# Mutating a minibinder against a Labrys RelE/ParE family toxin

The target is a type II toxin-antitoxin system RelE/ParE family toxin from Labrys.

Target sequence: MRYSKLAKEDLLKIWRDISAHDEVAADRILDLIRDRCDLLRDQPRLGAQRPEIGEGARVLIVEKWLAFYREIAGGVQIVRVVDGRRDLKQIEWSH

Starting binder sequence: HVSESEFEKLAKRAEKLSKDEIKEIGKELVKSGFSYQTHKPLVGMFTSYNDIANNPDLQKDAFEQFKQFLKDNPEAKEALEVIKKKLEEAQ

Predicted starting complex, target first:
Amino acid sequence: MRYSKLAKEDLLKIWRDISAHDEVAADRILDLIRDRCDLLRDQPRLGAQRPEIGEGARVLIVEKWLAFYREIAGGVQIVRVVDGRRDLKQIEWSH
Amino acid sequence: HVSESEFEKLAKRAEKLSKDEIKEIGKELVKSGFSYQTHKPLVGMFTSYNDIANNPDLQKDAFEQFKQFLKDNPEAKEALEVIKKKLEEAQ
Repeated sequence: MRYSKLAKEDLLKIWRDISAHDEVAADRILDLIRDRCDLLRDQPRLGAQRPEIGEGARVLIVEKWLAFYREIAGGVQIVRVVDGRRDLKQIEWSH
Repeated sequence: HVSESEFEKLAKRAEKLSKDEIKEIGKELVKSGFSYQTHKPLVGMFTSYNDIANNPDLQKDAFEQFKQFLKDNPEAKEALEVIKKKLEEAQ
């Protein structure tokens, strides 16, 4: 399991935005996202395919959050983690 | 087999549950022998469907994710029957 640089930055921003108001909720949401993404170690095809986002891209839905990922040699890479209510066409797919 | 309309109905019932009712579902699943890795994600998929109701394409993805989870975790089909029964009793 590997998180891209952008995915790590996404998670940090999510934590910071929530923790400004509720640190316990911020920790819970990050733990939830990580726990659900850990399912991909054994179930890499759990998320629906999203080829328009990038080659081999899939989306895992965790409450209102989306984890975009792809299969790589030896596992999966989490590429981005975004709010599922925003405009997805503006998501930069890199790293 | 669960259709998308059945899944949506279950998600709407789950949205109306109190914290105590959610606890009772969890207790029943533990008593029935289902693992944490089975029942927590399954309940969470109903929450996901409700949370993204503003985007029908994502709601379809949430349903496909639910179907794939049942495929990948055969024991989850039995856990789902327990959840369905509790959701009906809570109404």

All structures here are computer models, and every binding effect is predicted from them rather than measured.

## Trial 1: D61S/E81K

Is D61S/E81K likely to strengthen binding over the starting design?

Result: Yes, likely. In binder helix 4, Asp61 forms a salt bridge with target Arg50 and rests against target Ala48 and Val59. Ser61 keeps only a hydrogen bond to Arg50, while binder Asp57 takes over the salt bridge, close to the target's like-charged Glu52. Binder position 81 makes no lasting contact either way. Neither mutation can be credited alone. This design becomes the reference, the best so far, on which the next trial builds.

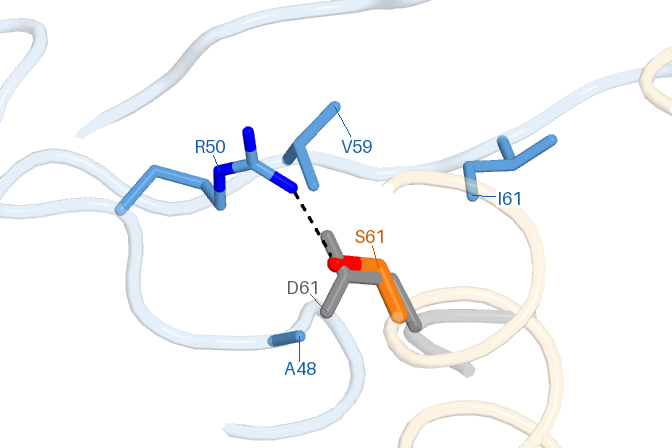
D61S beside target Ala48, Arg50 and Val59, with the old side chain gray, the new one orange and target residues blue. Dashes in these pictures mark polar contacts in a single prediction; the text goes by what most predictions agree on, which may be fewer bonds.

## Trial 2: Q68N

True or false: Q68N is predicted to strengthen binding to the target.

Result: True, predicted binding improves. Gln68, in binder helix 4, leans on target Leu46. Asn68 keeps that contact and adds hydrogen bonds to the backbone of target Arg45 and Leu46, suggesting that the shorter amide suits this loop. Binder Glu64 also gains a hydrogen bond to the backbone of target Gln49. Q68N joins the reference.

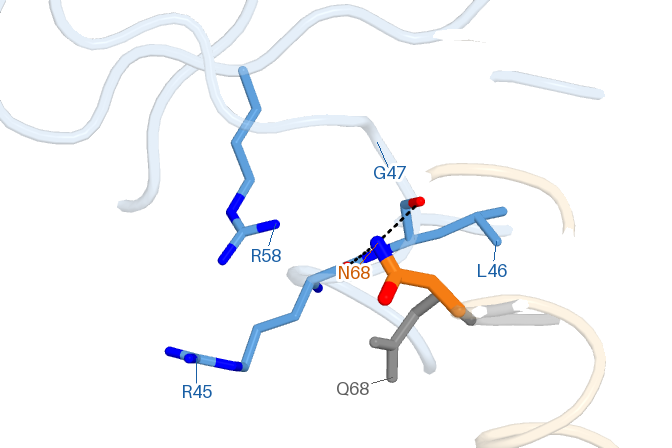
Q68N with target Arg45, Leu46 and Gly47.

## Trial 3: R13Y/P41N/T47I/Q65E

What is the predicted impact of R13Y/P41N/T47I/Q65E on binding strength?

Result: Predicted binding strength increases. Like the glutamine it replaces, binder Glu65 contacts target Leu46 and Leu60 and hydrogen-bonds to the backbone of target Ile61, but its charge adds a salt bridge to target Arg36. In binder helix 3, Ser48 and the Gly44 backbone now hydrogen-bond to that arginine too, and Ser48 also bonds to the Ile61 backbone.

Binder Ile47 gains packing against target Glu63 as Ser48 loses it. Binder Asn41 only grazes target Leu39, where proline lay against both Leu39 and Arg36, and binder Glu64 loses its bond to target Gln49. Binder position 13 stays out of contact. The network around Arg36 plausibly explains the gain, though no mutation is isolated. All four are carried forward.

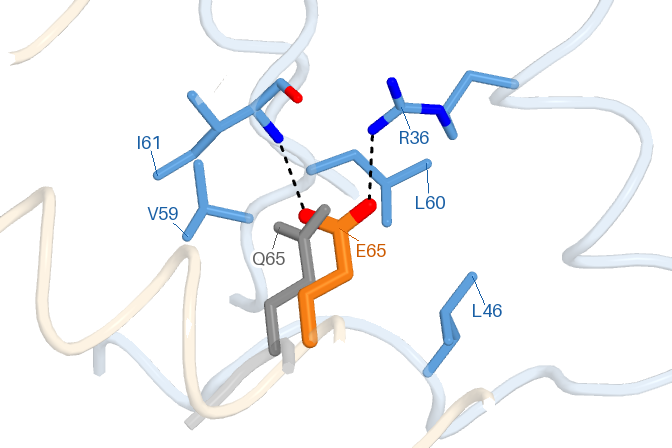
Q65E among target Arg36, Leu46, Leu60 and Ile61.

## Trial 4: D51H/D72G

Is D51H/D72G expected to increase the binder's affinity for the target?

Result: Yes, an increase is expected. Asp51, in binder helix 3, holds a negative charge near target Glu63. His51 preserves the contact and presumably relieves the repulsion. In helix 4, Gly72 gives up most of the aspartate's contact with target Gln43. Binder Ser48 gains contact with target Val62, while binder Leu58 and Phe69 lose target Leu88 and Leu46, respectively. Either mutation could contribute, and both enter the reference.

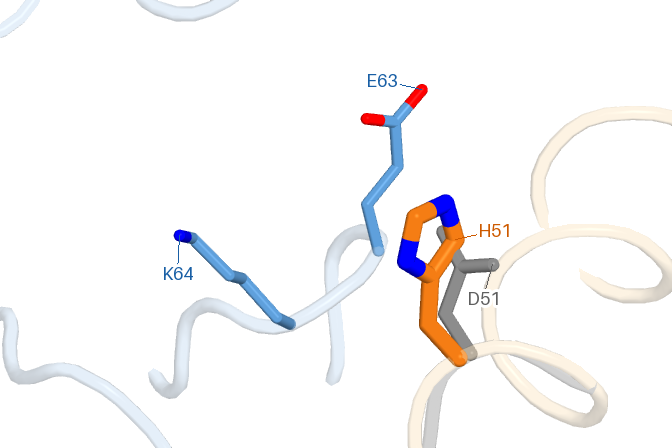
D51H next to target Glu63 and Lys64.

## Trial 5: S61D

Is S61D likely to strengthen binding?

Result: No, it is probably neutral. Restoring binder Asp61 recovers its salt bridge to target Arg50 and adds packing against target Ala48, Val59 and Ile61. However, binder Asp57 loses its own bridge to Arg50, along with its closeness to target Glu52, and binder Leu58 leaves Ile61. The aspartates appear to trade one partner with little net effect. The reference keeps Ser61.

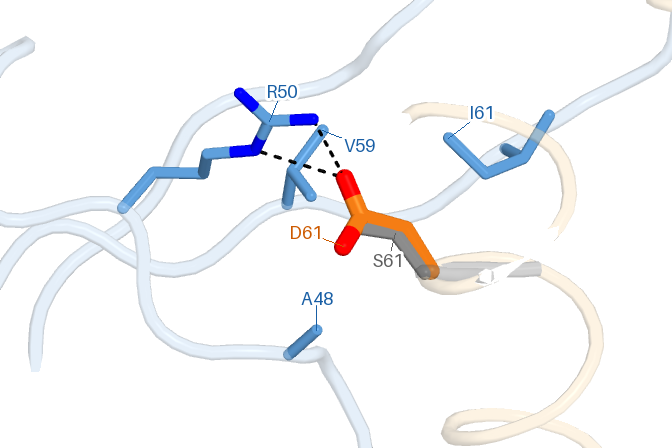
S61D with target Ala48, Arg50, Val59 and Ile61.

## Trial 6: E65L

True or false: E65L strengthens predicted binding.

Result: False; predicted binding gets weaker. Binder Leu65 still meets target Leu46 and Leu60, but its nonpolar side chain can neither pair with target Arg36 nor hydrogen-bond to the backbone of target Ile61. Binder Gly44, Met45 and Ser48 lose interactions with Arg36 as well, suggesting that Glu65 holds the arginine in place for them. The reference keeps Glu65.

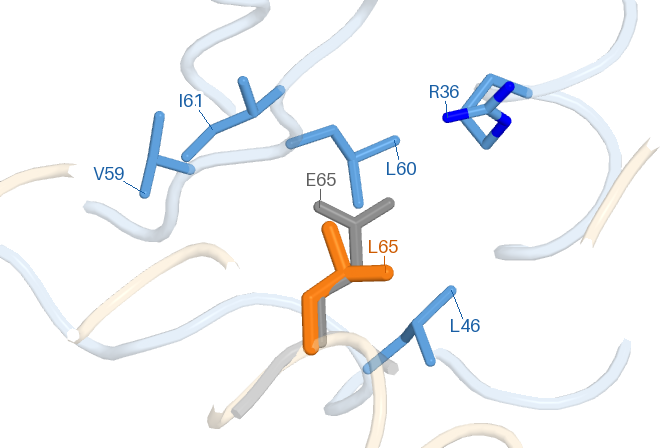
E65L among target Arg36, Leu46, Leu60 and Ile61.

## Trial 7: S48Y/I52V

How does S48Y/I52V affect computed binding strength?

Result: Computed binding strength decreases sharply. In the reference, Ser48 of helix 3 hydrogen-bonds to target Arg36 and the backbone of target Ile61 and Glu63, while binder Ile52 lies against Ile61. The mutant cannot be placed reliably on the target, so its contacts are unknown. Tyrosine may be too bulky for the serine's site, but the shorter valine could also matter. Both are discarded.

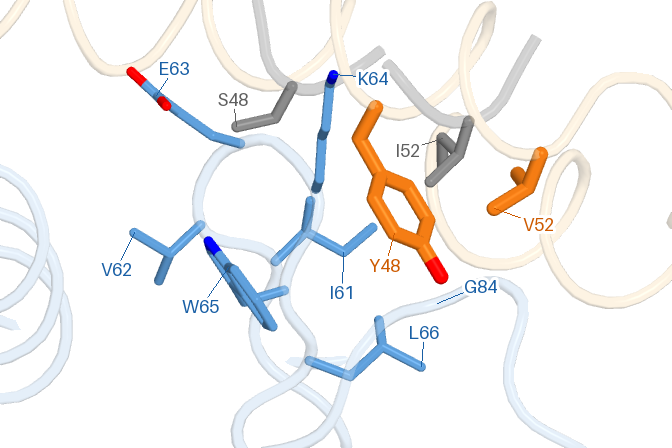
S48Y/I52V with target Ile61, Val62, Glu63 and Leu66.

## Trial 8: V43I/S61D

Is V43I/S61D expected to raise affinity?

Result: No; no change is expected. Position 43, in binder helix 3, has no stable target contact as valine or isoleucine. Binder Asp61 again takes target Arg50 from Asp57, and binder Asn68 loses its bond to the backbone of target Arg45 without evident cost. The reference stands.

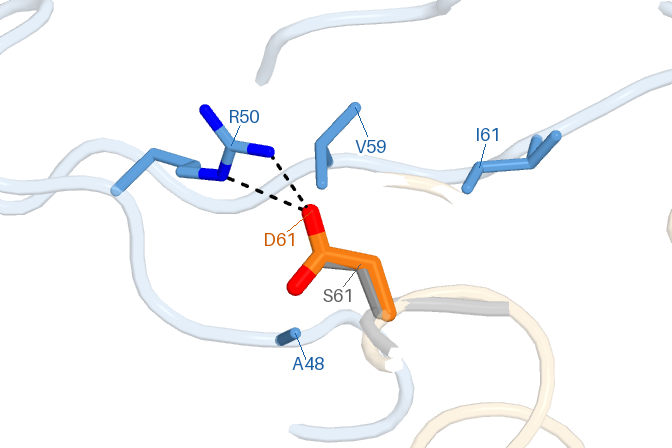
S61D near target Ala48, Arg50, Val59 and Ile61.

## Trial 9: G44A/S61R/E64M/F69Y

Is G44A/S61R/E64M/F69Y likely to strengthen binding?

Result: No, it probably weakens it greatly. Binder Ala44 lacks the backbone hydrogen bond that glycine makes to target Arg36, and binder Ser48 loses its bond there too. Binder Arg61 bonds to the backbone of target Gln49 but puts positive charge beside target Arg50, whose bridge to binder Asp57 disappears. Binder Met64 loses the glutamate's contact with target Ala48, while Tyr69 stays against target Leu39. Crowding near Arg36 and repulsion at Arg50 are plausible causes, though neither is isolated. None of these mutations is kept.

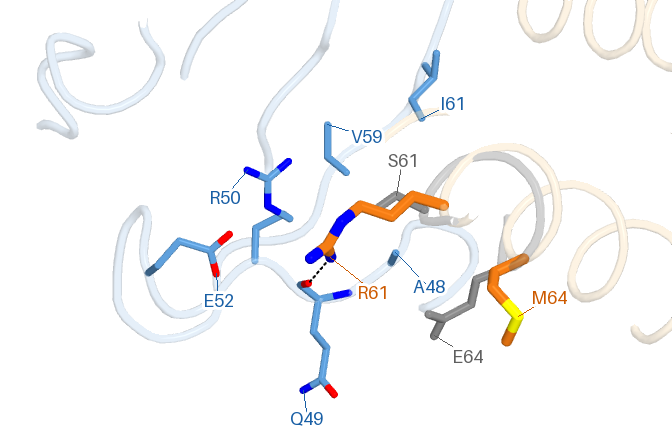
S61R/E64M with target Ala48, Gln49, Arg50 and Glu52.

## Trial 10: L29V/F69Y

True or false: L29V/F69Y strengthens modelled binding.

Result: False; modelled binding is essentially unchanged. Position 29, in binder helix 2, makes no lasting target contact before or after. At binder position 69, either aromatic ring rests on target Leu39, so the added hydroxyl seems to contribute little. The reference stays as it is.

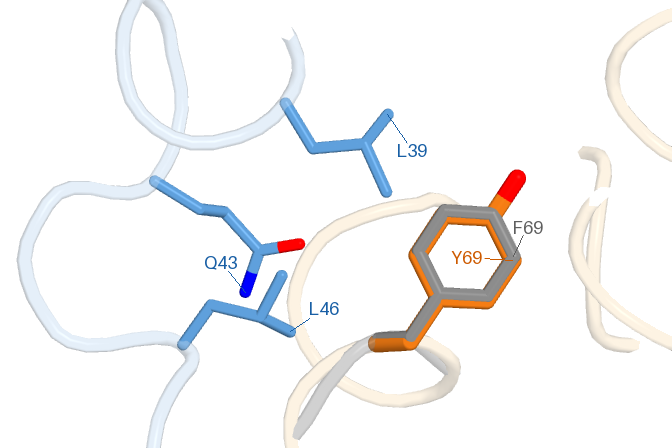
F69Y beside target Leu39, Gln43 and Leu46.

## Trial 11: E4M/S61D

What impact is E4M/S61D predicted to have on binding strength?

Result: Predicted binding strength is about the same. Neither glutamate nor methionine at position 4, in binder helix 1, engages the target. The salt bridge to target Arg50 again passes from binder Asp57 to Asp61, which gains contact with target Ala48 and Val59 as binder Ala62 loses target Ile61. Neither mutation is kept.

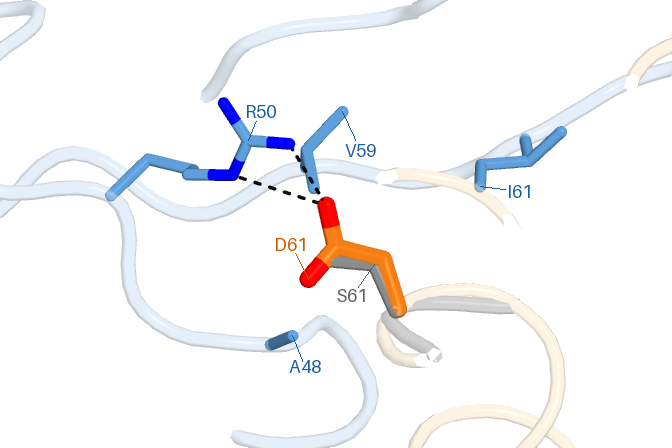
S61D alongside target Ala48, Arg50 and Val59.

## Trial 12: F69Y

Is F69Y alone expected to increase affinity?

Result: No; no change is expected. Binder Tyr69 contacts target Leu39 as phenylalanine does, although binder Asn68 loses its bond to the backbone of target Arg45. This suggests that the large loss in trial 9 depends on the other mutations there. The reference keeps Phe69.

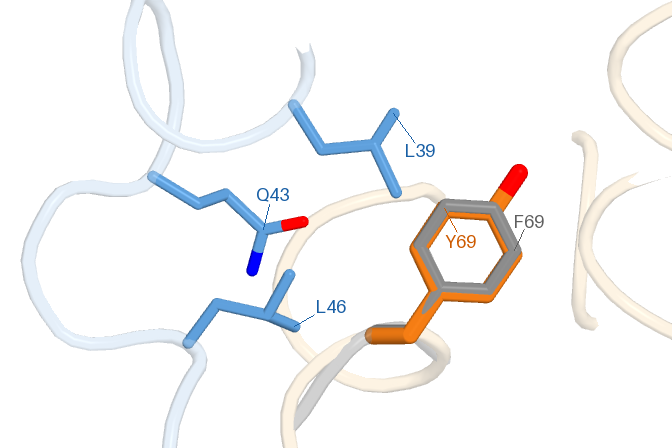
F69Y with target Leu39, Gln43 and Leu46.

## Trial 13: E24A

Is E24A likely to strengthen binding?

Result: No, it is probably neutral. Position 24, in binder helix 2, has no persistent target contact with either side chain, so removing its charge presumably leaves the interface undisturbed. The reference is retained.

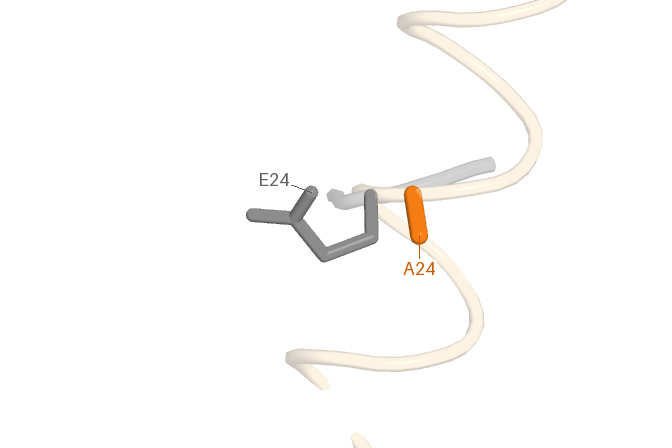
E24A, with no target residue near enough to show.

## Trial 14: N41M/S61E

True or false: N41M/S61E is predicted to strengthen binding.

Result: False; predicted binding gets weaker. Binder Met41 contacts target Leu39, as Asn41 does in the reference. Binder Glu61 touches target Ala48 and takes the salt bridge to target Arg50 from binder Asp57, while binder Ala62 loses target Ile61. Similar shifts with Asp61 are neutral, so the contacts do not explain the decline. The extra length of either new side chain might matter. Both are discarded.

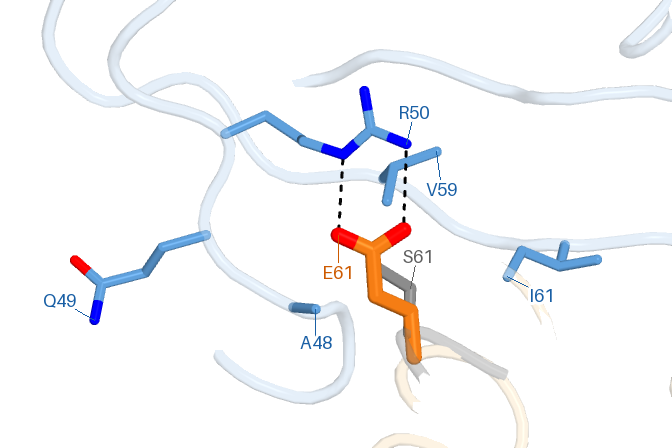
S61E near target Ala48, Gln49 and Arg50.

## Trial 15: E8A/H51A

How does E8A/H51A affect predicted binding strength?

Result: Predicted binding strength is essentially unaffected. Position 8, in binder helix 1, remains out of contact, and binder Ala51 touches target Glu63 as histidine does. Any benefit from D51H may therefore come from removing the acid rather than adding the ring. The reference stands.

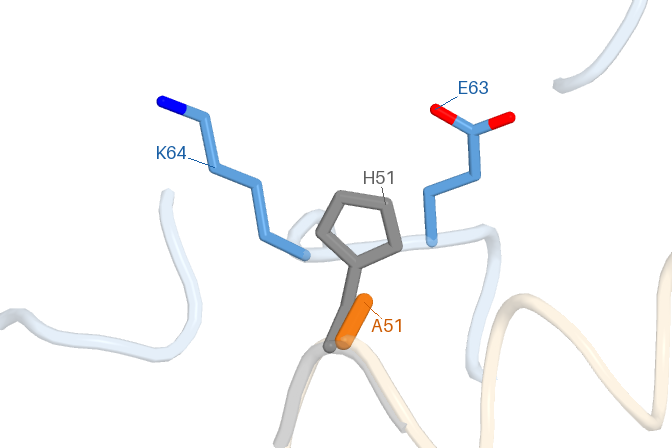
H51A beside target Glu63 and Lys64.

## Trial 16: S5K

Is S5K expected to increase affinity for the target?

Result: No; no change is expected. Neither Ser5 nor Lys5, in binder helix 1, makes a stable target contact, so the added charge apparently finds no partner. The mutation is not kept.

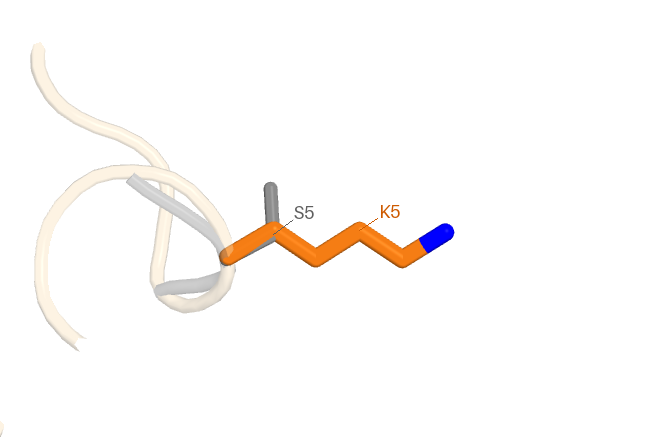
S5K, with no target residue close enough to draw.

## Trial 17: H51A/S61D

Is H51A/S61D likely to strengthen binding?

Result: No, it is probably neutral. Binder Ala51 keeps contact with target Glu63 and also meets target Lys64. Binder Asp61 replaces Asp57 as the partner of target Arg50, and binder Leu58 leaves target Ile61. Mutations tolerated separately appear tolerated together, and the reference is unchanged.

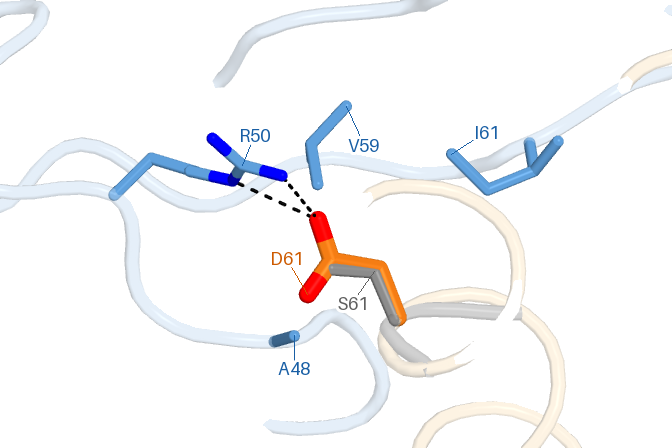
S61D among target Ala48, Arg50, Val59 and Ile61.

## The final design

The best design is the reference from trial 4, carrying R13Y/P41N/T47I/D51H/D61S/Q65E/Q68N/D72G/E81K. It is predicted to bind far better than the start, and its interface is modelled with confidence.

Final binder sequence: HVSESEFEKLAKYAEKLSKDEIKEIGKELVKSGFSYQTHKNLVGMFISYNHIANNPDLQKSAFEEFKNFLKGNPEAKEALKVIKKKLEEAQ

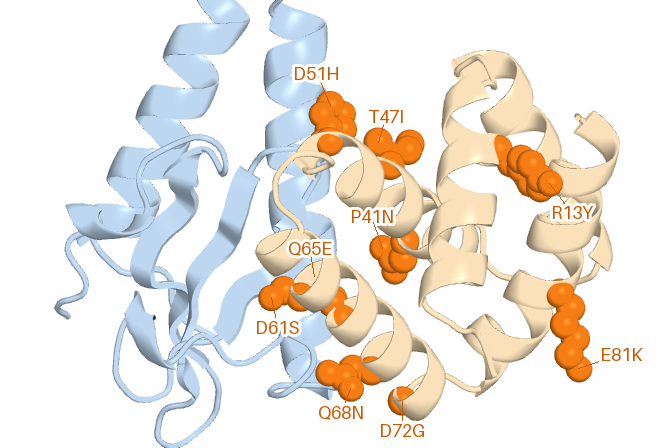
The final complex, with the target pale blue, the binder pale orange and side chains that differ from the start as orange spheres.

## What this target wants from a binder

Binder helices 3 and 4 carry the interface. The predictions favor a polar network around target Arg36, supplied by an acid at binder position 65 and small residues at 44 and 48, here glycine and serine. They also favor hydrogen bonds to the target backbone from binder Ser48, Glu65 and the short amide of Asn68. Nonpolar packing surrounds these bonds: binder Ile52, Leu58 and Ala62 meet target Ile61, and either phenylalanine or tyrosine at 69 covers target Leu39.

Target Arg50 pairs about equally well with an aspartate at binder position 57 or 61, and histidine or alanine at binder position 51 suits target Glu63. The predictions argue against leucine at binder position 65. Less certainly, because the evidence comes from combined mutations, they discourage bulk at 44 or 48, a long charged side chain at 61 and an acid at 51.